Substitutions in a minibinder against a DUF559 domain-containing protein

Target, from Caulobacteraceae bacterium (possibly one domain of the protein): MKPATKFEILWRSLGGCELKKEYQFAPKRKFRMDYYGETNGKRFCVELEGGIYVRGRHTRPSGFLRDMEKYNLAAQLGIFVFRIPSHNISAEWIVPILKGLK

Starting minibinder, 75 residues: QTEFEEDIAFLDLAKRNIRKRIDMALNSGDSDSPYFFVDLDNLKSLSKELTKLIKEEEKEFKKEKKKKKKKKKKQ

Folding the sequences together gives this model.
Amino acid sequence: MKPATKFEILWRSLGGCELKKEYQFAPKRKFRMDYYGETNGKRFCVELEGGIYVRGRHTRPSGFLRDMEKYNLAAQLGIFVFRIPSHNISAEWIVPILKGLK
Amino acid sequence: QTEFEEDIAFLDLAKRNIRKRIDMALNSGDSDSPYFFVDLDNLKSLSKELTKLIKEEEKEFKKEKKKKKKKKKKQ
Repeated sequence: MKPATKFEILWRSLGGCELKKEYQFAPKRKFRMDYYGETNGKRFCVELEGGIYVRGRHTRPSGFLRDMEKYNLAAQLGIFVFRIPSHNISAEWIVPILKGLK
Repeated sequence: QTEFEEDIAFLDLAKRNIRKRIDMALNSGDSDSPYFFVDLDNLKSLSKELTKLIKEEEKEFKKEKKKKKKKKKKQ
């Protein structure tokens, strides 16, 4: 079963709010978040991080720098960024996010 | 296979989480809970979707078994 399908099922089963998929959070940049939501006056996104064991924690320098730009821009816009390893979609990773969004 | 068994176990866990949320909604009025306002129709709809996903996983497992049988002819 695909990591995205596992996340969506588990998120909903744990009482998570509605999410938008592949969300472009800044109109003049092509950055997309895997998931975006709004709850309790908070804007947030969830990223499913794949390939963490294939190329190490620091992949190519250009991809690493682009992630920095993306997440810094989200912070400037008041969007919380949560990241989950795609190989371990579990309550251990999701429940703390939900608690932080109360 | 192991992946199929893991996927079915995951879906079963998700269904148990839904039942737990239904029970909490019926027995608790805690206003600080993120689950306080989840209606039963929404939870029932999710349970139906999980049943559908289990059927889809079983279908894909049978399809993969057929591909395995075809590959045994490659020797």

The target site comprised M1, a helical face (K6, I9, L10, R12, S13, L14), the following loop (G15, G16, C17), and C-terminal residues (V95, L98, K99, L101, K102), together with T39, N40 and I89. All structures and binding effects were computed rather than measured. Substitutions were made in the binder, and each design was compared with its parent, the best design up to that point.

Design 1. D7P altered the first helix of the starting binder, which had no reliable pose and hence no assignable contacts. The substitution presumably made the binder inferior to the parent. The pose remained undefined, so contacts offered no explanation, although proline lacks a backbone amide hydrogen and may have disturbed the helix. The starting sequence was retained.

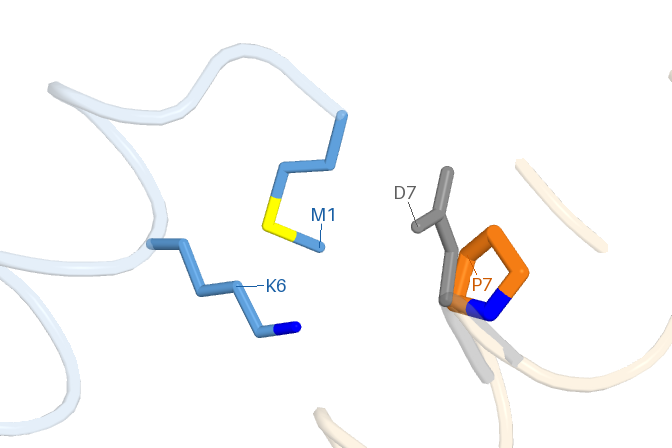
D7P with target M1 and K6; in close-ups the old side chain is gray, the new one orange and target residues blue. Dashes in these pictures mark polar contacts in a single prediction; the text follows the consensus of the predictions, so the two can differ.

Design 2. L46W+L53Y replaced two leucines of the second helix, whose contacts were likewise undefined. After these substitutions, the binder was predicted to bind more tightly. A pose emerged in which W46 lay against target I9, R12 and S13 and hydrogen-bonded to S13, while Y53 made no persistent contact. The indole, offering a broad nonpolar face and a hydrogen-bond donor, was the likelier contributor, but neither change was tested alone. This design became the parent.

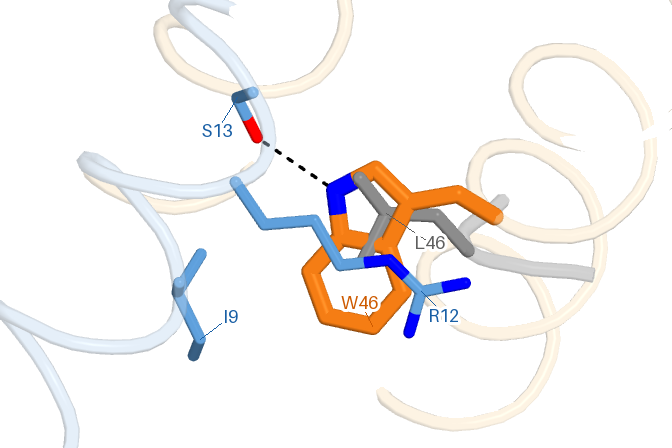
L46W with target I9, R12 and S13.

Design 3. L11Y replaced a first-helix leucine that rested on target M1 and I9. Its effect on binding was evaluated, and the prediction was strongly unfavorable. The binder could no longer be placed reliably, suggesting that a longer, rigid ring with a polar tip fitted poorly against these two nonpolar side chains. L11 was kept.

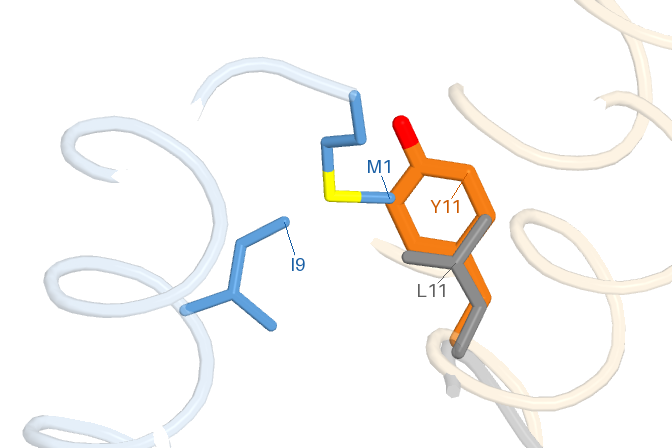
L11Y with target M1 and I9.

Design 4. Y35L+L50E changed a loop tyrosine that grazed target K99 and K102 and a second-helix leucine that packed against target I9. With both swapped in, the model gave a much weaker binder, without a dependable pose. A carboxylate beside I9 would be a poor replacement for a hydrocarbon contact, but loss of the tyrosine may also have mattered. The pair was discarded.

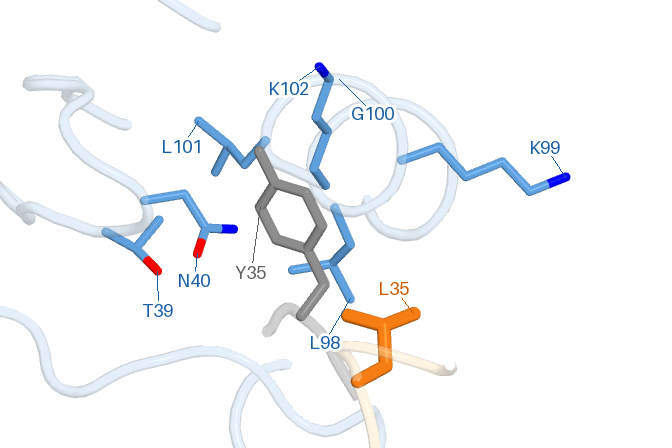
Y35L with target T39, N40 and L98 through K102.

Design 5. E3I+E49G replaced two glutamates: E3, in the first helix, hydrogen-bonded to the backbone of target M1, and E49, in the second, formed a salt bridge with target R12. The mutant was classified by prediction as strongly affinity-reducing, and its pose became uncertain. Neither new side chain could supply the former polar interaction, and glycine may also have loosened the helix. Their separate effects were unresolved, and the parent stood.

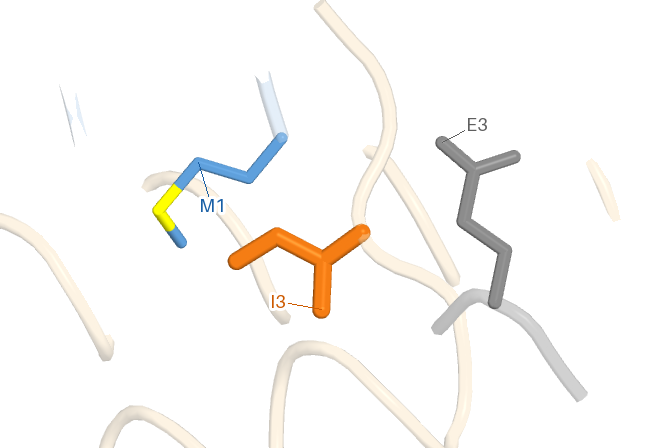
E3I with target M1, the variant superimposed on the parent's pose.

Design 6. D7S shortened a residue that, in this parent, both packed against target M1 and hydrogen-bonded to its backbone. Computed affinity following the substitution was much lower, and no reliable pose remained. Serine can form hydrogen bonds, but was probably too short to make both contacts from this helical position. D7 was retained.

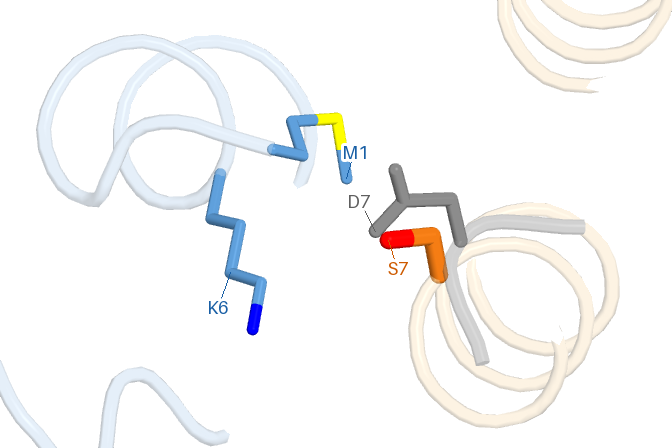
D7S with target M1 and K6.

Design 7. A14V enlarged a first-helix alanine that lightly touched target I9 and S13. In terms of binding the target, it presumably left the binder inferior to the parent. The pose was no longer well defined. The β-branched valine may have crowded the space between binder and target helices, and it is also a poorer helix former than alanine. It was not adopted.

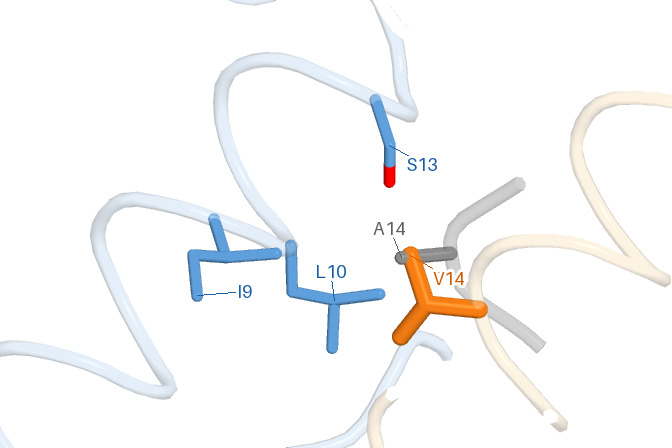
A14V with target I9, L10 and S13.

Design 8. N42S changed a second-helix asparagine that hydrogen-bonded to target R12. After this substitution, the binder was expected to bind far more tightly. S42 itself had no stable target contact, but binder F37, in the loop between the helices, gained a backbone-to-backbone hydrogen bond with target G15 and packing against G16 and L98. The smaller side chain may have let the loop settle onto the target, a gain that apparently outweighed the lost bond. This design became the parent.

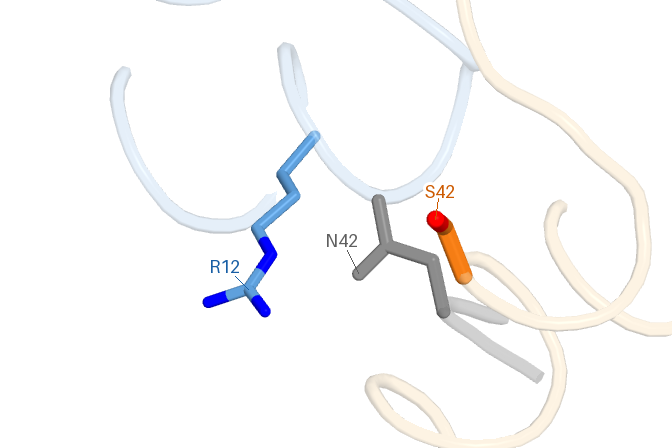
N42S with target R12.

Design 9. D7N+G29N neutralized the aspartate that packed and hydrogen-bonded at target M1, and replaced a loop glycine with no lasting target contact. The predicted effect on binding was strongly unfavorable. N7 kept the packing but not the hydrogen bond, and N29 remained off the target. Binder R21 gained a hydrogen bond to the target R12 backbone and binder Y35 met target L14 and G15, but binder L11 lost target I9, and binder N17 and R21 lost target L14. Glycine permits backbone angles that most residues disfavor, so G29N may have reshaped the loop, although it was not isolated. Neither substitution was carried forward.

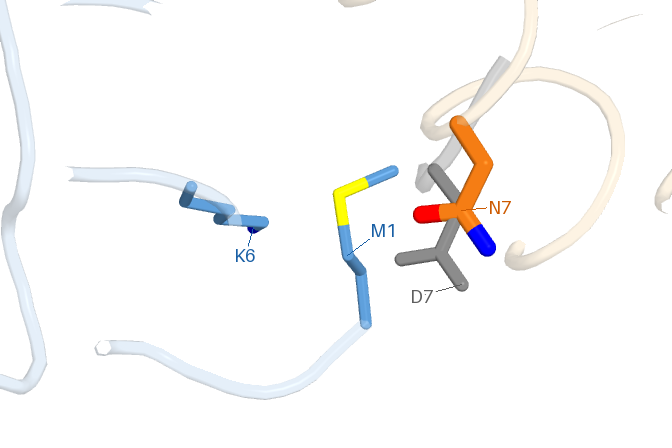
D7N with target M1 and K6.

Design 10. F36N+F37R replaced two adjacent loop phenylalanines. The F36 backbone hydrogen-bonded to target K102, while F37 made its backbone bond to G15 and packed against G15, G16, C17, T39, L98, L101 and K102. Swapping in the polar pair yielded a much weaker predicted binder that could not be positioned reliably. The largely nonpolar pocket around F37 probably suited an aromatic ring better than a charged arginine, particularly beside target K102, though F36N may have shared responsibility. Both phenylalanines were kept.

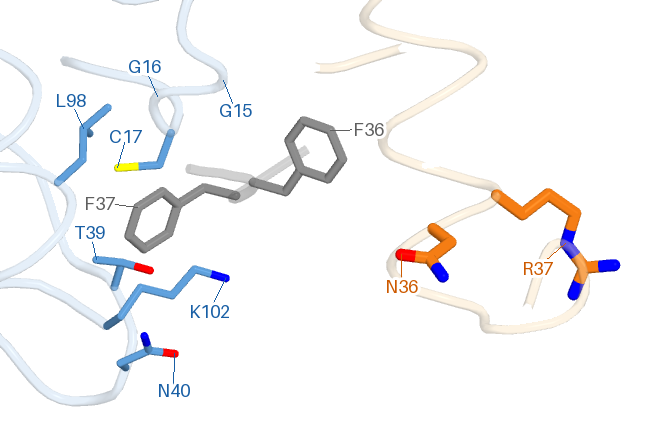
F36N+F37R with target G15, G16, C17, T39, N40, L98 and K102, the variant superimposed on the parent's pose.

Design 11. K63A truncated a second-helix lysine that had no persistent contact with the target. The computed classification was affinity-neutral. A63 was also clear of the target, and the only change noted elsewhere was that binder R21 ceased packing against target L14. The position's distance from the interface probably explained its tolerance. The parent was unchanged.

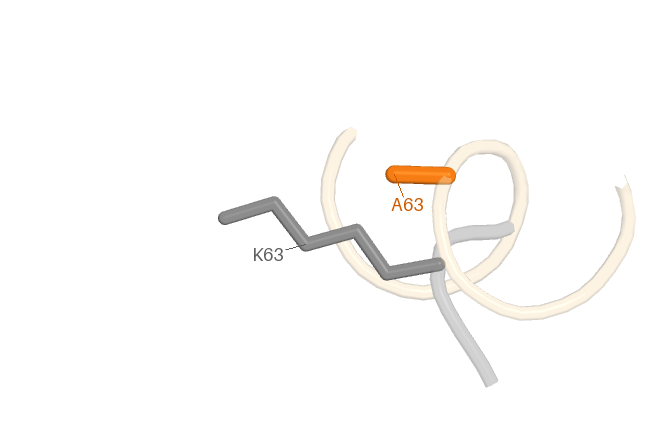
K63A, with no target residue near enough to be drawn.

Design 12. A14E placed a long, acidic side chain where alanine brushed target I9, L10 and S13. Predicted affinity turned out lower. E14 packed against target L10, and binder R21 gained a hydrogen bond to the target S13 backbone, but binder N17 and L50 lost their packing with target L14 and I9, respectively. Together with A14V, this suggested that the position had little room for anything larger than a methyl group. A14 was retained.

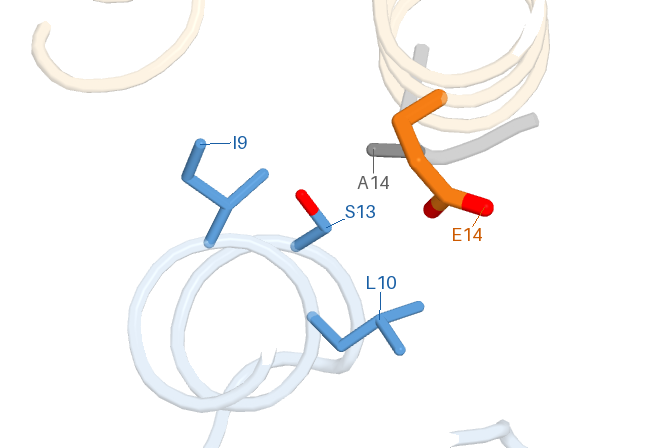
A14E with target I9, L10 and S13.

Design 13. V38N altered a loop valine that lay against target G15. The substitution presumably made the binder far inferior to the parent, and the pose became unreliable. Because glycine has no side chain, valine could cover the target backbone closely; a polar amide probably served less well and may have unsettled neighboring binder F37. V38 was kept.

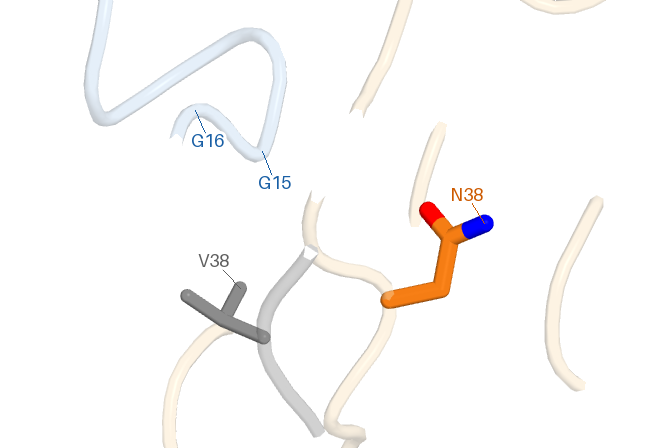
V38N with target G15 and G16, the variant superimposed on the parent's pose.

Design 14. D7N+N17T+L50V+Y53T changed two residues in each helix. D7 packed and hydrogen-bonded at target M1, N17 packed against L14, L50 packed against I9, and Y53 skimmed T5 and I9. After the four substitutions, the binder was predicted to bind more tightly. N7 preserved both M1 contacts, and T17 lay against target S13 as well as L14. V50 and T53 made no lasting contact, binder L11 lost target I9, and the salt bridge from binder E49 to target R12 disappeared. The broader packing of T17 may have helped, but the contacts did not clearly explain the gain, and no substitution was isolated. D7N had also appeared in design 9, so its effect could not be read from either combination. All four were carried into the new parent.

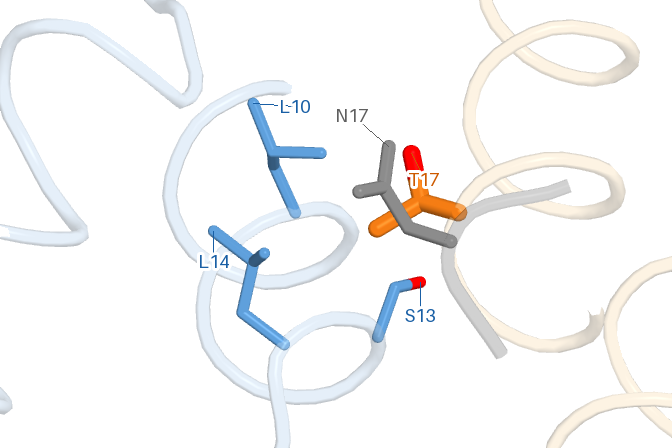
N17T with target L10, S13 and L14.

Design 15. I18T exchanged a first-helix isoleucine that packed against target S13 for a smaller, hydroxyl-bearing residue. The predicted effect on binding was neutral. T18 kept the packing and added a hydrogen bond to S13, as did the backbone of binder A14. In the loop, Y35 gained packing with target V95 and K99, while F36 lost L98, K99 and K102. These gains and losses may have offset one another. The parent, with I18, was retained.

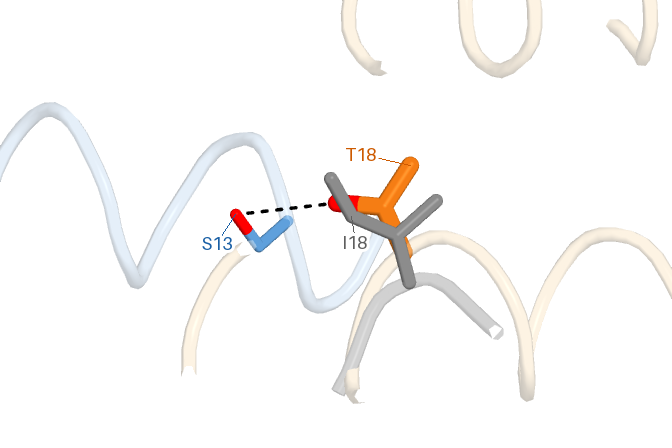
I18T with target S13.

Design 16. F10L replaced a first-helix phenylalanine that spanned target M1, K6 and I9. With leucine swapped in, the modelled binder ended up much weaker. The pose shifted, and the new leucine packed against target K6 and L10. Binder E3, L11 and L13 picked up contacts with target M1, I9 and L10, respectively, but binder T17 lost target S13, F36 lost K99, and F37 lost its backbone bond to G15. The aromatic ring may have held the helix in a register that also seated the loop. F10 was kept.

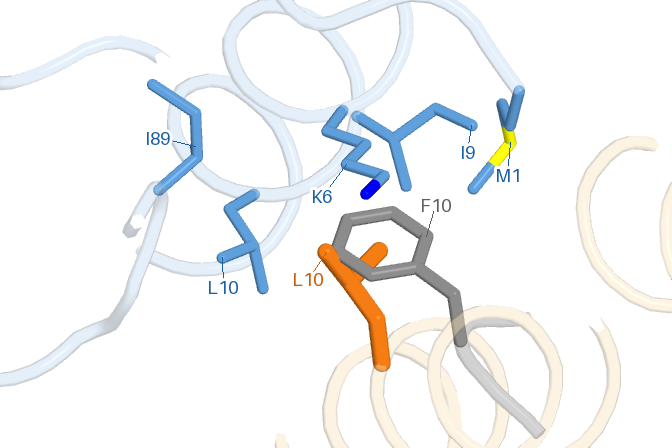
F10L with target M1, K6, I9, L10 and I89.

Design 17. E3Y+S33N+Y35N+L43H changed four residues with only marginal contacts: first-helix E3 at target M1, loop S33 at K102, loop Y35 at L14 and G15, and second-helix L43 at R12, S13 and G15. The mutant was predicted to be strongly affinity-reducing. Y3, N33 and H43 retained those light contacts, whereas N35 had no consistent one. Binder F36 lost target K99 and K102, and F37 lost its backbone bond to G15. The changes in and near the loop may have disturbed its conformation, but none could be singled out. The set was discarded.

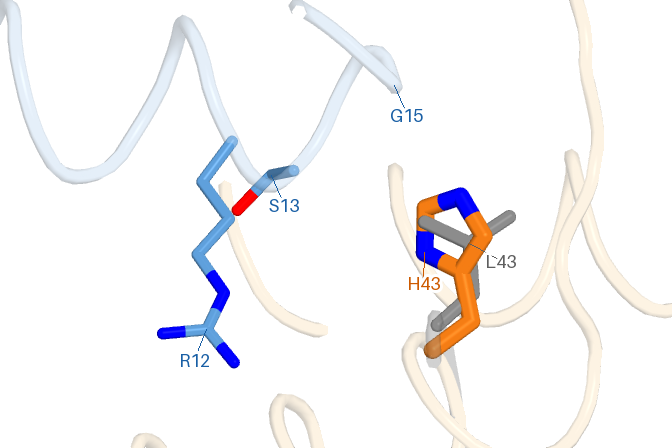
L43H with target R12, S13 and G15.

Design 18. F10L+R19A combined replacement of the ring on target M1, K6 and I9 with truncation of a first-helix arginine that made no sustained target contact. Computed affinity was much lower. The pose shifted, the new leucine again met target K6 and L10, and A19 stayed off the target. Binder L11, L13 and R21 gained contacts with target I9, L10 and the R12 backbone, respectively, but N7 lost its hydrogen bond to target M1, and F36 lost target L98 and K99. Since F10L alone had a similar effect, it was the probable cause. The parent stood.

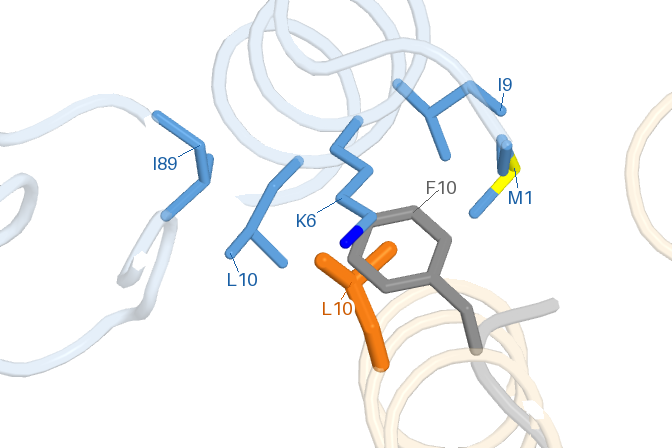
F10L with target M1, K6, I9, L10 and I89.

Design 14 was the best overall, with a confidently modelled interface and far better predicted binding than the starting binder. It carried D7N+N17T+N42S+L46W+L50V+L53T.

Final sequence: QTEFEENIAFLDLAKRTIRKRIDMALNSGDSDSPYFFVDLDSLKSWSKEVTKTIKEEEKEFKKEKKKKKKKKKKQ

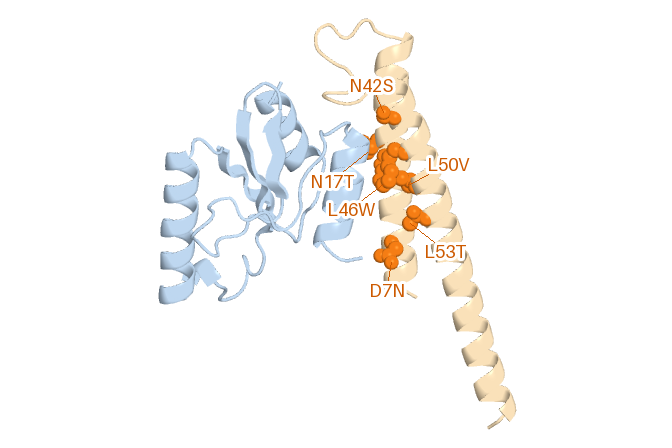
The final complex, with the target pale blue, the binder pale orange and side chains differing from the start as orange spheres.

The predictions favored a binder that engaged both the target's N-terminal helix and the adjoining pocket. Along the helix, they favored aromatic F10 over target M1, K6 and I9, aliphatic L11 against M1, and a small alanine at binder position 14. Aspartate or asparagine at position 7 could hydrogen-bond to the M1 backbone. Binder T17 and I18 covered target S13, with T17 also reaching L14 and threonine tolerated at 18, while the large indole of W46 covered target I9, R12 and S13. At the pocket, the predictions favored a nonpolar binder loop: F36 against target L98, K99 and K102, F37 among G16, C17, T39, L98, L101 and K102 with its backbone bonded to G15, and V38 over G15. A small serine at position 42 appeared to help seat this loop.

The predictions disfavored proline or serine at binder position 7, leucine at 10, tyrosine at 11, larger residues at 14, and polar replacements across 36 to 38. Combinations that removed E3 or Y35 also fared poorly, although neither position was tested alone. Preserving the aromatic packing and the loop's backbone bond appeared more valuable than adding individual polar contacts or retaining those of binder N42 and E49 with target R12.